# Fitting a nanobody to a redoxin domain

The site on this redoxin domain-containing protein, from unclassified Actinomycetota, poses a mixed chemical problem: tryptophan rings, acidic helices and a loop rich in small residues share one surface. A binder has to cover it without leaving buried polar groups unpaired.

Target sequence: MGSTFGVGRQAPTFTLPATDGGTVSLSDYRGDWLPVLVFFVADDPRTLARLTAFSAAAEALWGLRGQLVGVAVAEPEDLRRVEESSGGLSFPLLSDADGRVSRSYSAFGGPGSEATPLAVVVDRSGKIVWSGRDDQATPMAVIAAFRDVVR

Starting nanobody: QVQLVESGGGLVQAGDSLRLSCAASGRTSRIVGVAWFRQAPGKEREFVAAIGWNSGKTYYADSVRGRFTISKDNAKNTVNLRMNSLKSEDTAIYYCAAATRFGPNYYDSEGGYTYWGQGTQVTVSS

Folding the sequences together gives this model.
Amino acid sequence: MGSTFGVGRQAPTFTLPATDGGTVSLSDYRGDWLPVLVFFVADDPRTLARLTAFSAAAEALWGLRGQLVGVAVAEPEDLRRVEESSGGLSFPLLSDADGRVSRSYSAFGGPGSEATPLAVVVDRSGKIVWSGRDDQATPMAVIAAFRDVVR
Amino acid sequence: QVQLVESGGGLVQAGDSLRLSCAASGRTSRIVGVAWFRQAPGKEREFVAAIGWNSGKTYYADSVRGRFTISKDNAKNTVNLRMNSLKSEDTAIYYCAAATRFGPNYYDSEGGYTYWGQGTQVTVSS
């Protein structure tokens, strides 16, 4: 148990480099937006399709006050290659090169664990209000969660 | 990576119509939305209208709602602003702007737009 992650708890904070050269902090969303954190594995063969599906859902989520943010254990230049391969994504990708943020969200477990897809919805106050893994870490599941949570 | 060029400005009479165009080139697949802003002499630049690049959803400032129409021509990668019933208050430099991400300042704030055109002058005389 390496984190205090869980629905109802405050989301672990972060400030991470984005592929565009800037940084993104969780606190940037406080008060106005619900960040949707999409944890992924940069070199997984399914990543491009998954991120593209989230990119296609970005406007719908934005209309519900959701802001997509991708996070992966990778260097910025690896994430830029992911963006180039997609033809461009409608949300930022953040470099968690040392894995600290991913571990605090339990996106990558302990020794011998493999990375699993994870999506997390954080409310305007910084509290985790929903999370989903594997078959629940999809745009459809996140949109459904917004209907249940944001109302 | 995205270049925007406005055209169609000019001098018109109050009550006239005018059509502005914004031609997008470069990596246009990165665009998620386009907006028109305008700046009158001595005033802050203000939002006029926006359109979702893929959705076609439109947004308007209250001052132009019902008079202006924003549309996109997919074949030409252009965004048009049809301005009807022009008033002297519409006199301004009109800028088009493109967003590449769905962020907190999407349609009515300058901060949501990464790429900007040079502007085209619209002058409405009485």
């Amino acid at each position: 148990m390496g984190s205090t992650f869980g629905v109802g708890r405050q989301a672990p904070t972060f400030t991470l480099p984005a592929t565009d050269g800037g940084t993104v902090s969780l606190s940037d969303y406080r008060g106005d937006w619900l960040p949707v954190l999409v944890f992924f594995v940069a070199d997984d063969p399914r990543t491009l399709a998954r991120l593209t599906a989230f990119s296609a859902a970005a406007e719908a989520l934005w209309g519900l006050r959701g802001q997509l943010v991708g996070v992966a254990v990778a260097e910025p230049e690896d994430l830029r290659r992911v963006e180039e391969s997609s033809g461009g994504l409608s949300f930022p990708l953040l470099s968690d090169a040392d894995g600290r943020v991913s571990r605090s969200y339990s996106a990558f477990g302990g020794p011998g664990s493999e990375a699993t897809p994870l999506a997390v919805v954080v409310d305007r106050s910084g509290k985790i209000v929903w999370s989903g893994r594997d078959d629940q870490a999809t745009p459809m599941a996140v949109i459904a969660a917004f209907r249940d949570v944001v109302r | 990576q995205v270049q925007l060029v406005e055209s169609g400005g000019g001098l018109v009479q109050a009550g006239d119509s005018l059509r502005l165009s914004c031609a997008a080139s470069g990596r246009t697949s990165r665009i998620v939305g386009v907006a028109w802003f305008r700046q009158a002499p001595g005033k802050e630049r203000e939002f006029v209208a926006a359109i979702g690049w893929n959705s076609g959803k439109t947004y308007y400032a209250d001052s132009v709602r019902g008079r202006f129409t924003i549309s996109k021509d997919n074949a030409k990668n252009t965004v048009n602003l049809r301005m009807n019933s022009l008033k002297s208050e519409d006199t301004a430099i009109y800028y088009c702007a493109a967003a590449t991400r769905f962020g907190p300042n999407y349609y009515d704030s300058e901060g949501g737009y990464t790429y900007w055109g040079q502007g085209t002058q619209v002058t409405v005389s009485s």

Numbering runs sequentially along each chain, not by an antibody scheme. All structures and binding effects here are computed, and however plausible, none is measured.

At the start, the binder's CDR3 loop makes most of the contacts. Its Phe102 sits against target Ala58, Glu59, Trp62 and Ser90, and shares a backbone hydrogen bond with Ser90.

## Step 1: Val32Ser

Binder Val32, in CDR1, rests against target Ser90 and is replaced by serine. The modelled interaction gets weaker, so valine stays. No reliable pose emerges, but the loss of a small nonpolar support may be responsible.

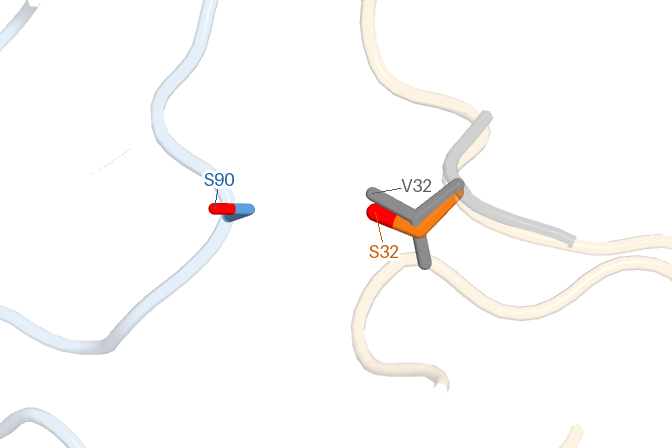
Val32Ser overlaid on the earlier pose near target Ser90, with the old side chain gray, the new one orange and target residues blue. In every panel, a dashed line is a polar contact in that particular model; only those that persist from model to model count as bonds in the text.

## Step 2: Gly52Leu

Leucine replaces CDR2's Gly52, which only grazes target Glu59. This strengthens the modelled interaction and becomes the running best. Leu52 lies against Glu59, probably filling space beside the glutamate's methylene groups that glycine leaves empty.

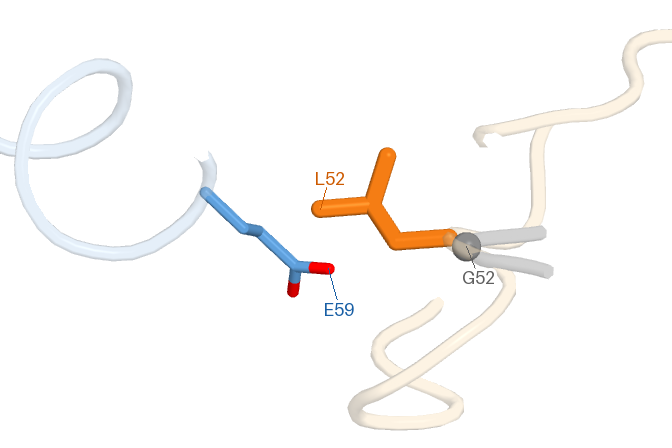
Gly52Leu beside target Glu59.

## Step 3: Ser55Ile, Arg101Pro and Gly103Arg

Binder Ser55 hydrogen-bonds to target Glu59, Arg101 forms a salt bridge with target Glu83 and touches Ser90 and Pro92, and the Gly103 backbone bonds to target Trp62 and Gln67. With isoleucine, proline and arginine in their respective places, the modelled interaction is far weaker, and all are dropped. The pose is uncertain. Lost polar contacts or a distorted CDR3 could contribute, but no single replacement can be blamed.

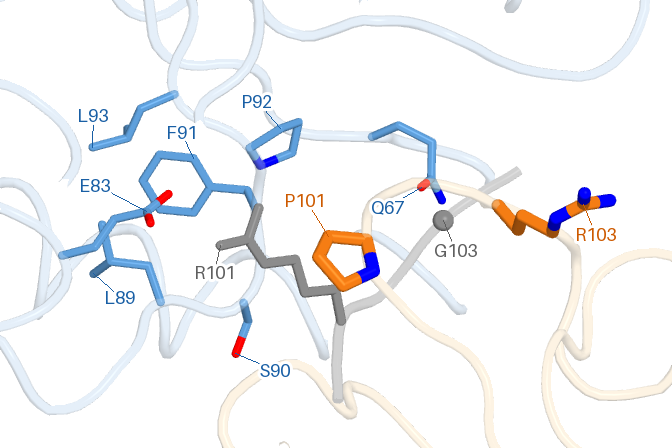
Arg101Pro and Gly103Arg with target Gln67, Glu83 and Leu89 through Leu93.

## Step 4: Arg30Ser

CDR1's Arg30, which brushes target Gly87, becomes serine. The result is a weaker modelled interaction, and arginine is retained. Ser30 has no consistent partner. So slight a lost contact explains little, though arginine's reach or its attraction to the acidic surface may matter.

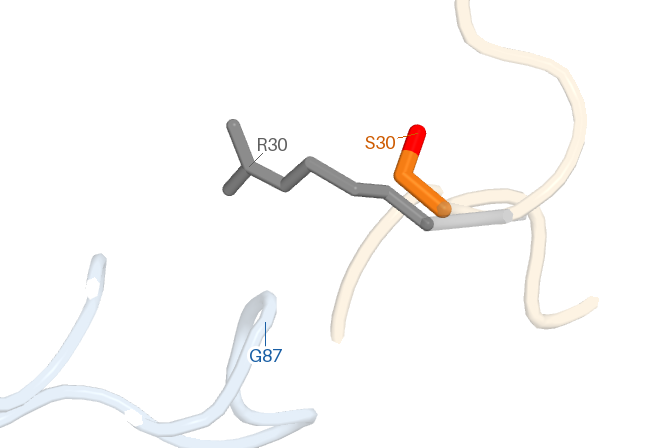
Arg30Ser near target Gly87.

## Step 5: Leu52Gly, Gly103Pro and Tyr106Phe

Binder Leu52, against target Glu59, reverts to glycine. Gly103, bonded to target Trp62 and Gln67, becomes proline, and Tyr106, against target Trp62 and Arg65, becomes phenylalanine. The modelled interaction weakens sharply, leaving the running best unchanged. The variant cannot be placed with confidence. It gives up the leucine's benefit, and proline, lacking a backbone NH, may disturb the loop's hydrogen bonds.

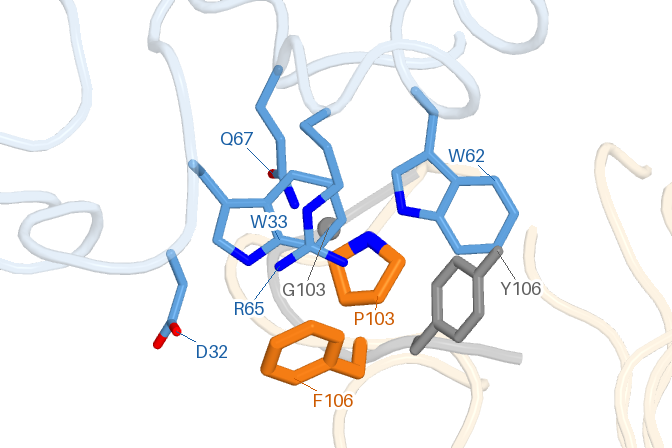
Gly103Pro and Tyr106Phe with target Trp33, Trp62, Arg65 and Gln67.

## Step 6: Arg101Ser

Serine replaces binder Arg101, which pairs with target Glu83 and lies along Ser90 and Pro92. The modelled interaction gets weaker, so Arg101 stays. Ser101 only skims target Ser90 and Phe91, while binder Tyr106 trades packing on target Trp62 for a hydrogen bond to Arg65. The cost could come from losing either the charge or the long chain's packing.

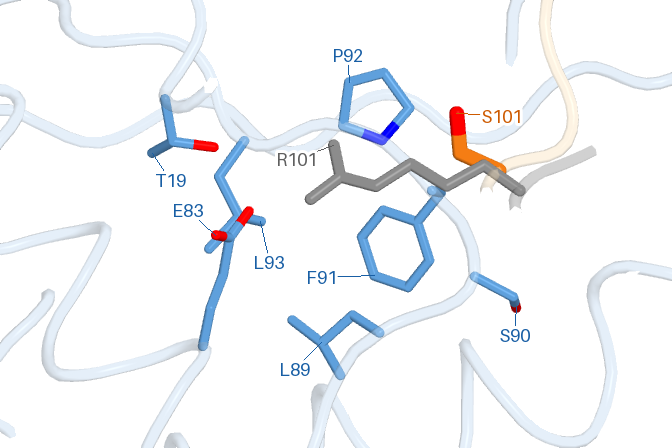
Arg101Ser with target Thr19, Glu83 and the loop around Ser90.

## Step 7: Tyr107Ser

CDR3's Tyr107 leans on target Trp62 and is shortened to serine. This weakens the modelled interaction and is not kept. Ser107 makes no lasting contact, and binder Gly103 loses its backbone bond to Trp62. The tyrosine ring probably both covers the tryptophan and steadies the loop.

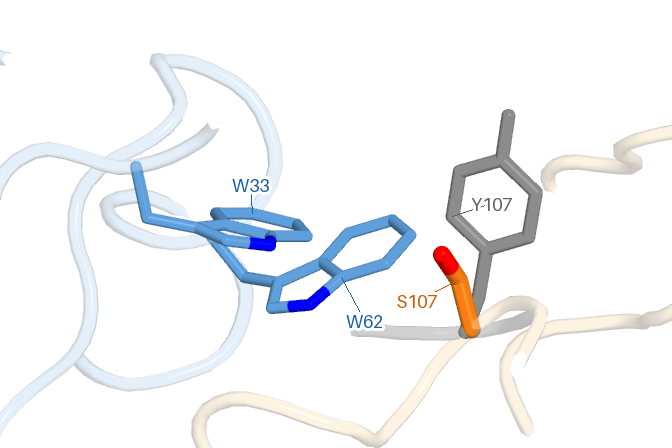
Tyr107Ser near target Trp33 and Trp62, with the old binder overlaid on the new pose.

## Step 8: Leu52Trp

Binder Leu52, in contact with target Glu59, grows to tryptophan. The modelled interaction comes out weaker, and leucine remains. Trp52 reaches both Glu59 and Trp62 on the target, so touching more is not enough. Its rigid ring may fit this space less comfortably than leucine does.

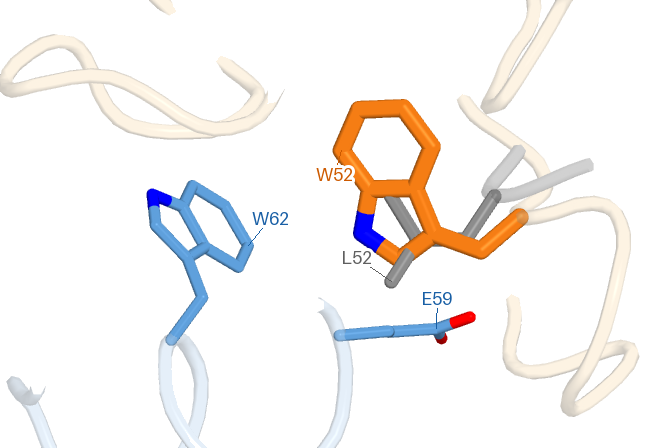
Leu52Trp with target Glu59 and Trp62.

## Step 9: Tyr106Ile

Isoleucine replaces binder Tyr106, which contacts target Trp62 and Arg65. The modelled interaction is essentially unchanged, and the running best keeps tyrosine. Ile106 still meets Trp62, although binder Gly103 loses its bond to target Gln67. Nonpolar bulk seems an adequate substitute for the phenol here.

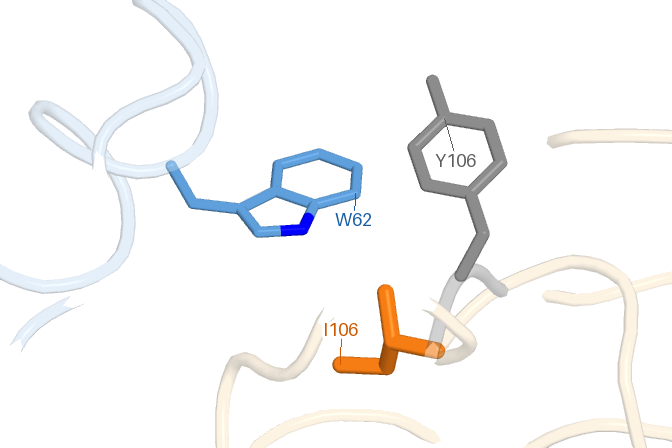
Tyr106Ile beside target Trp62, with the old binder overlaid on the new pose.

## Step 10: Asn54Ile, Ser55His and Phe102Trp

In CDR2, Asn54 lightly touches target Glu59 and Ser55 hydrogen-bonds to it. They become isoleucine and histidine, while binder Phe102, nestled among target Ala58, Glu59, Trp62 and Ser90, becomes tryptophan. A much weaker modelled interaction follows, and the set is discarded. No dependable pose is found. Crowding at position 102 and loss of the serine's bond are both plausible causes.

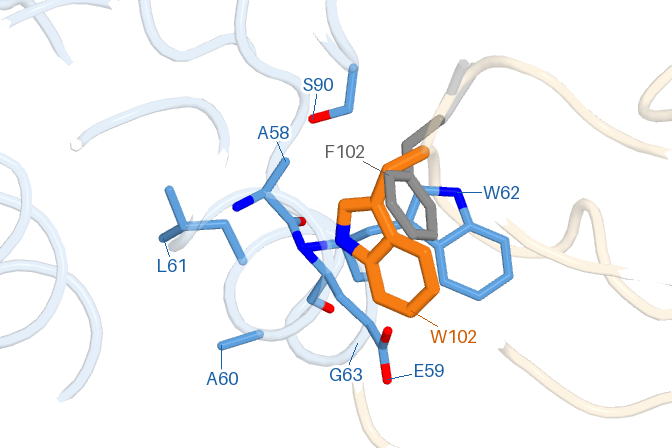
Phe102Trp overlaid on the earlier pose, with target Ala58 through Gly63 and Ser90.

## Step 11: Gly103Thr

Binder Gly103, whose backbone hydrogen-bonds to target Trp62 and Gln67, becomes threonine. The modelled interaction gets stronger, and Thr103 joins the running best. Both bonds survive, binder Pro104 now meets target Gln67, and binder Asn105 adds a backbone bond to target Trp62. The branched residue may restrict a flexible loop to a useful shape while keeping its backbone NH.

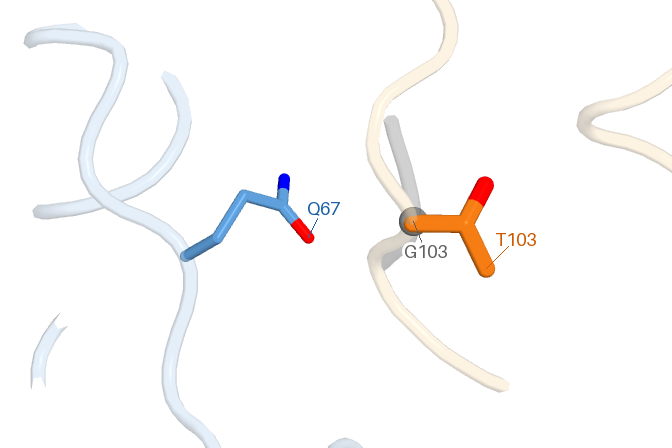
Gly103Thr beside target Gln67.

## Step 12: Tyr59Trp

CDR2's Tyr59, in marginal contact with target Trp62, is replaced by tryptophan. The modelled interaction weakens greatly, so tyrosine stays. Trp59 does press against Trp62, but binder Asn54 and Asn105 lose backbone bonds to target Glu59 and Trp62, respectively, and binder Tyr106 leaves target Arg65. The larger ring appears to gain its contact by displacing others.

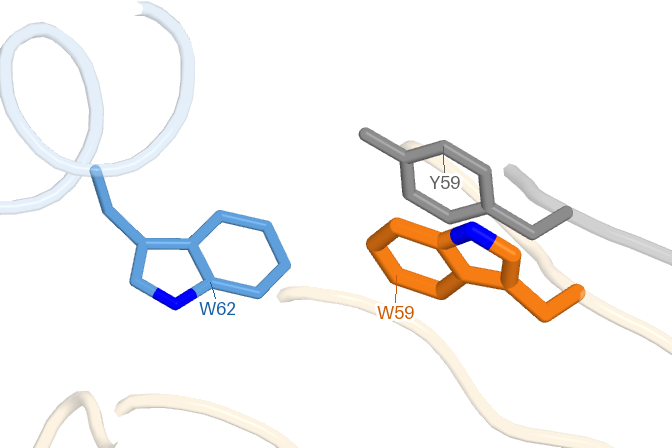
Tyr59Trp beside target Trp62.

## Step 13: Tyr106Phe

Binder Tyr106, which in the running best lies against target Arg65, loses its hydroxyl to become phenylalanine. The modelled interaction strengthens, and the replacement is carried forward. Binder Phe106 and Tyr59 both settle against target Trp62. Meanwhile, binder Leu52 loses a contact with that ring, and Asn54 and Ser55 lose backbone bonds to target Glu59. Better aromatic cover of Trp62 may outweigh these losses. This replacement is therefore an unlikely cause of the result in step 5.

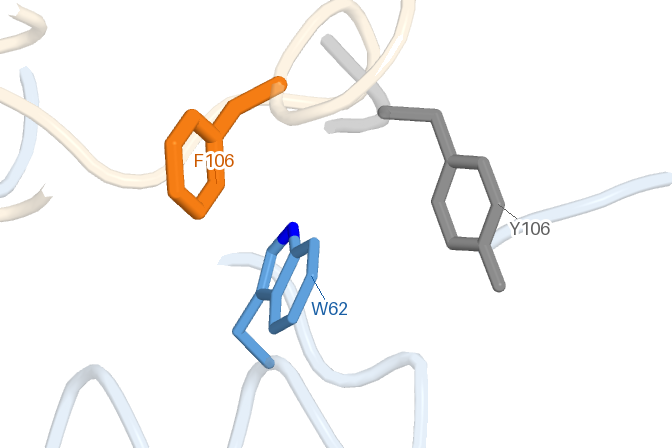
Tyr106Phe beside target Trp62, with the old binder overlaid on the new pose.

## Step 14: Arg27Lys, Arg30Tyr and Arg101Leu

Binder Arg27 forms a salt bridge with target Glu84, and Arg30 grazes target Gly87 and Gly88. Binder Arg101 pairs with target Glu83, hydrogen-bonds to Thr19 and lies along Ser90 through Pro92. They become lysine, tyrosine and leucine, respectively. Together they make the modelled interaction stronger, and all enter the running best.

Lys27 has no stable contact, Tyr30 covers both target glycines, and Leu101 rests on target Ser90 and Phe91. Binder Val32 also regains contact with Ser90. Packing on this loop may repay the lost salt bridges, since glycines leave backbone accessible to a flat ring, but the individual contributions are unresolved.

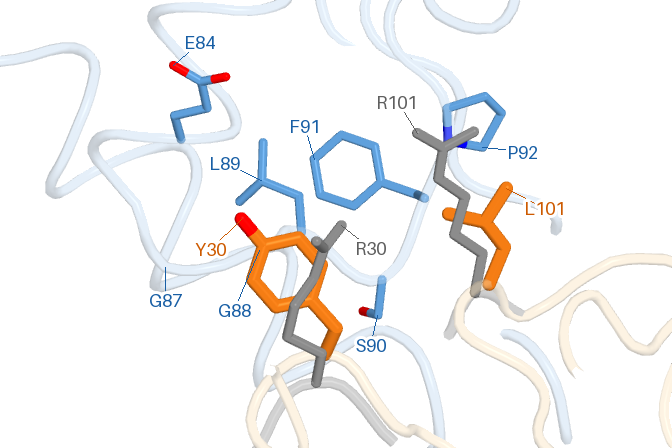
Arg101Leu and Arg30Tyr with target Glu84 and Gly87 through Pro92.

## Step 15: Leu52Lys

Lysine replaces binder Leu52, which sits against target Glu59. The modelled interaction becomes far weaker, and leucine is kept. There is no trustworthy pose to inspect. Partly burying the lysine's charge may cost more than pairing with the glutamate could return.

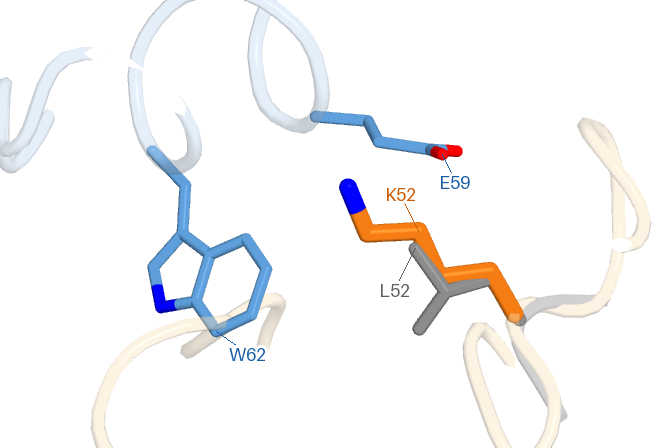
Leu52Lys overlaid on the earlier pose, with target Glu59 and Trp62.

## Step 16: Leu101Glu

Binder Leu101, against target Ser90 and Phe91, becomes glutamate. This makes the modelled interaction much weaker, and the running best stands. Glu101 lies along target Ser90 through Pro92 but brings its negative charge close to target Glu83. Repulsion probably outweighs the contacts that binder Pro104, Asn105 and Phe106 gain with target Gln67, Trp62 and Trp33, respectively.

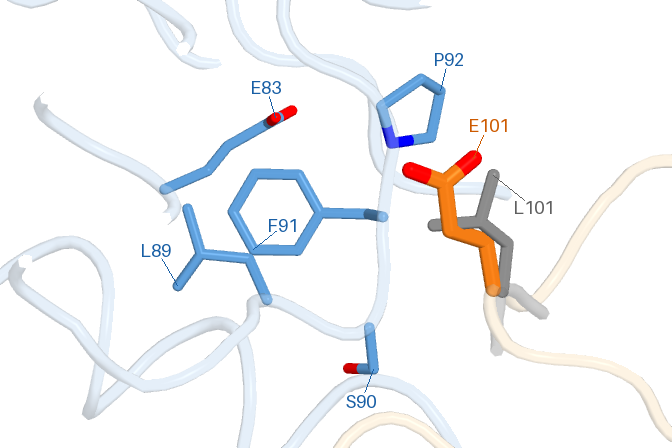
Leu101Glu with target Glu83 and Leu89 through Pro92.

## The resulting design

The overall best comes from step 14 and carries Arg27Lys, Arg30Tyr, Gly52Leu, Arg101Leu, Gly103Thr and Tyr106Phe. Its modelled interaction is far stronger than the starting design's, and its interface is predicted with confidence.

Final nanobody: QVQLVESGGGLVQAGDSLRLSCAASGKTSYIVGVAWFRQAPGKEREFVAAILWNSGKTYYADSVRGRFTISKDNAKNTVNLRMNSLKSEDTAIYYCAAATLFTPNFYDSEGGYTYWGQGTQVTVSS

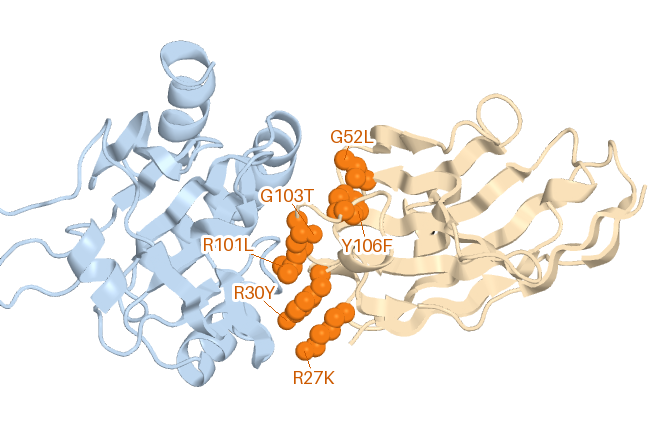
The final complex, with the target pale blue, the binder pale orange and side chains that differ from the start as orange spheres.

## What this target wants from a binder

The predictions favor aromatic cover of target Trp62 by binder Phe102, Phe106 and Tyr107, with position 106 also tolerating isoleucine. Backbone hydrogen bonds from Phe102 and Thr103 secure CDR3, and threonine is preferred to glycine at 103. Beside them, binder Pro104 meets target Tyr29 and Trp33.

At target Glu59, the favored arrangement is a medium-sized nonpolar residue, binder Leu52, with Ser55 supplying a hydrogen bond. Along the target loop from Gly87 to Phe91, it is packing by binder Tyr30, Val32 and Leu101, plus a hydrogen bond from binder Ser29 to the Gly87 backbone. Tyr30 and Leu101 arrive as part of a group, and Ser55 and Phe102 are never replaced alone, so those preferences are less certain.

The predictions disfavor serine at binder positions 30, 32, 101 and 107, tryptophan at 52 and 59, and a negative charge at 101, near target Glu83. They also disfavor lysine at 52, even though an opposite charge lies close by.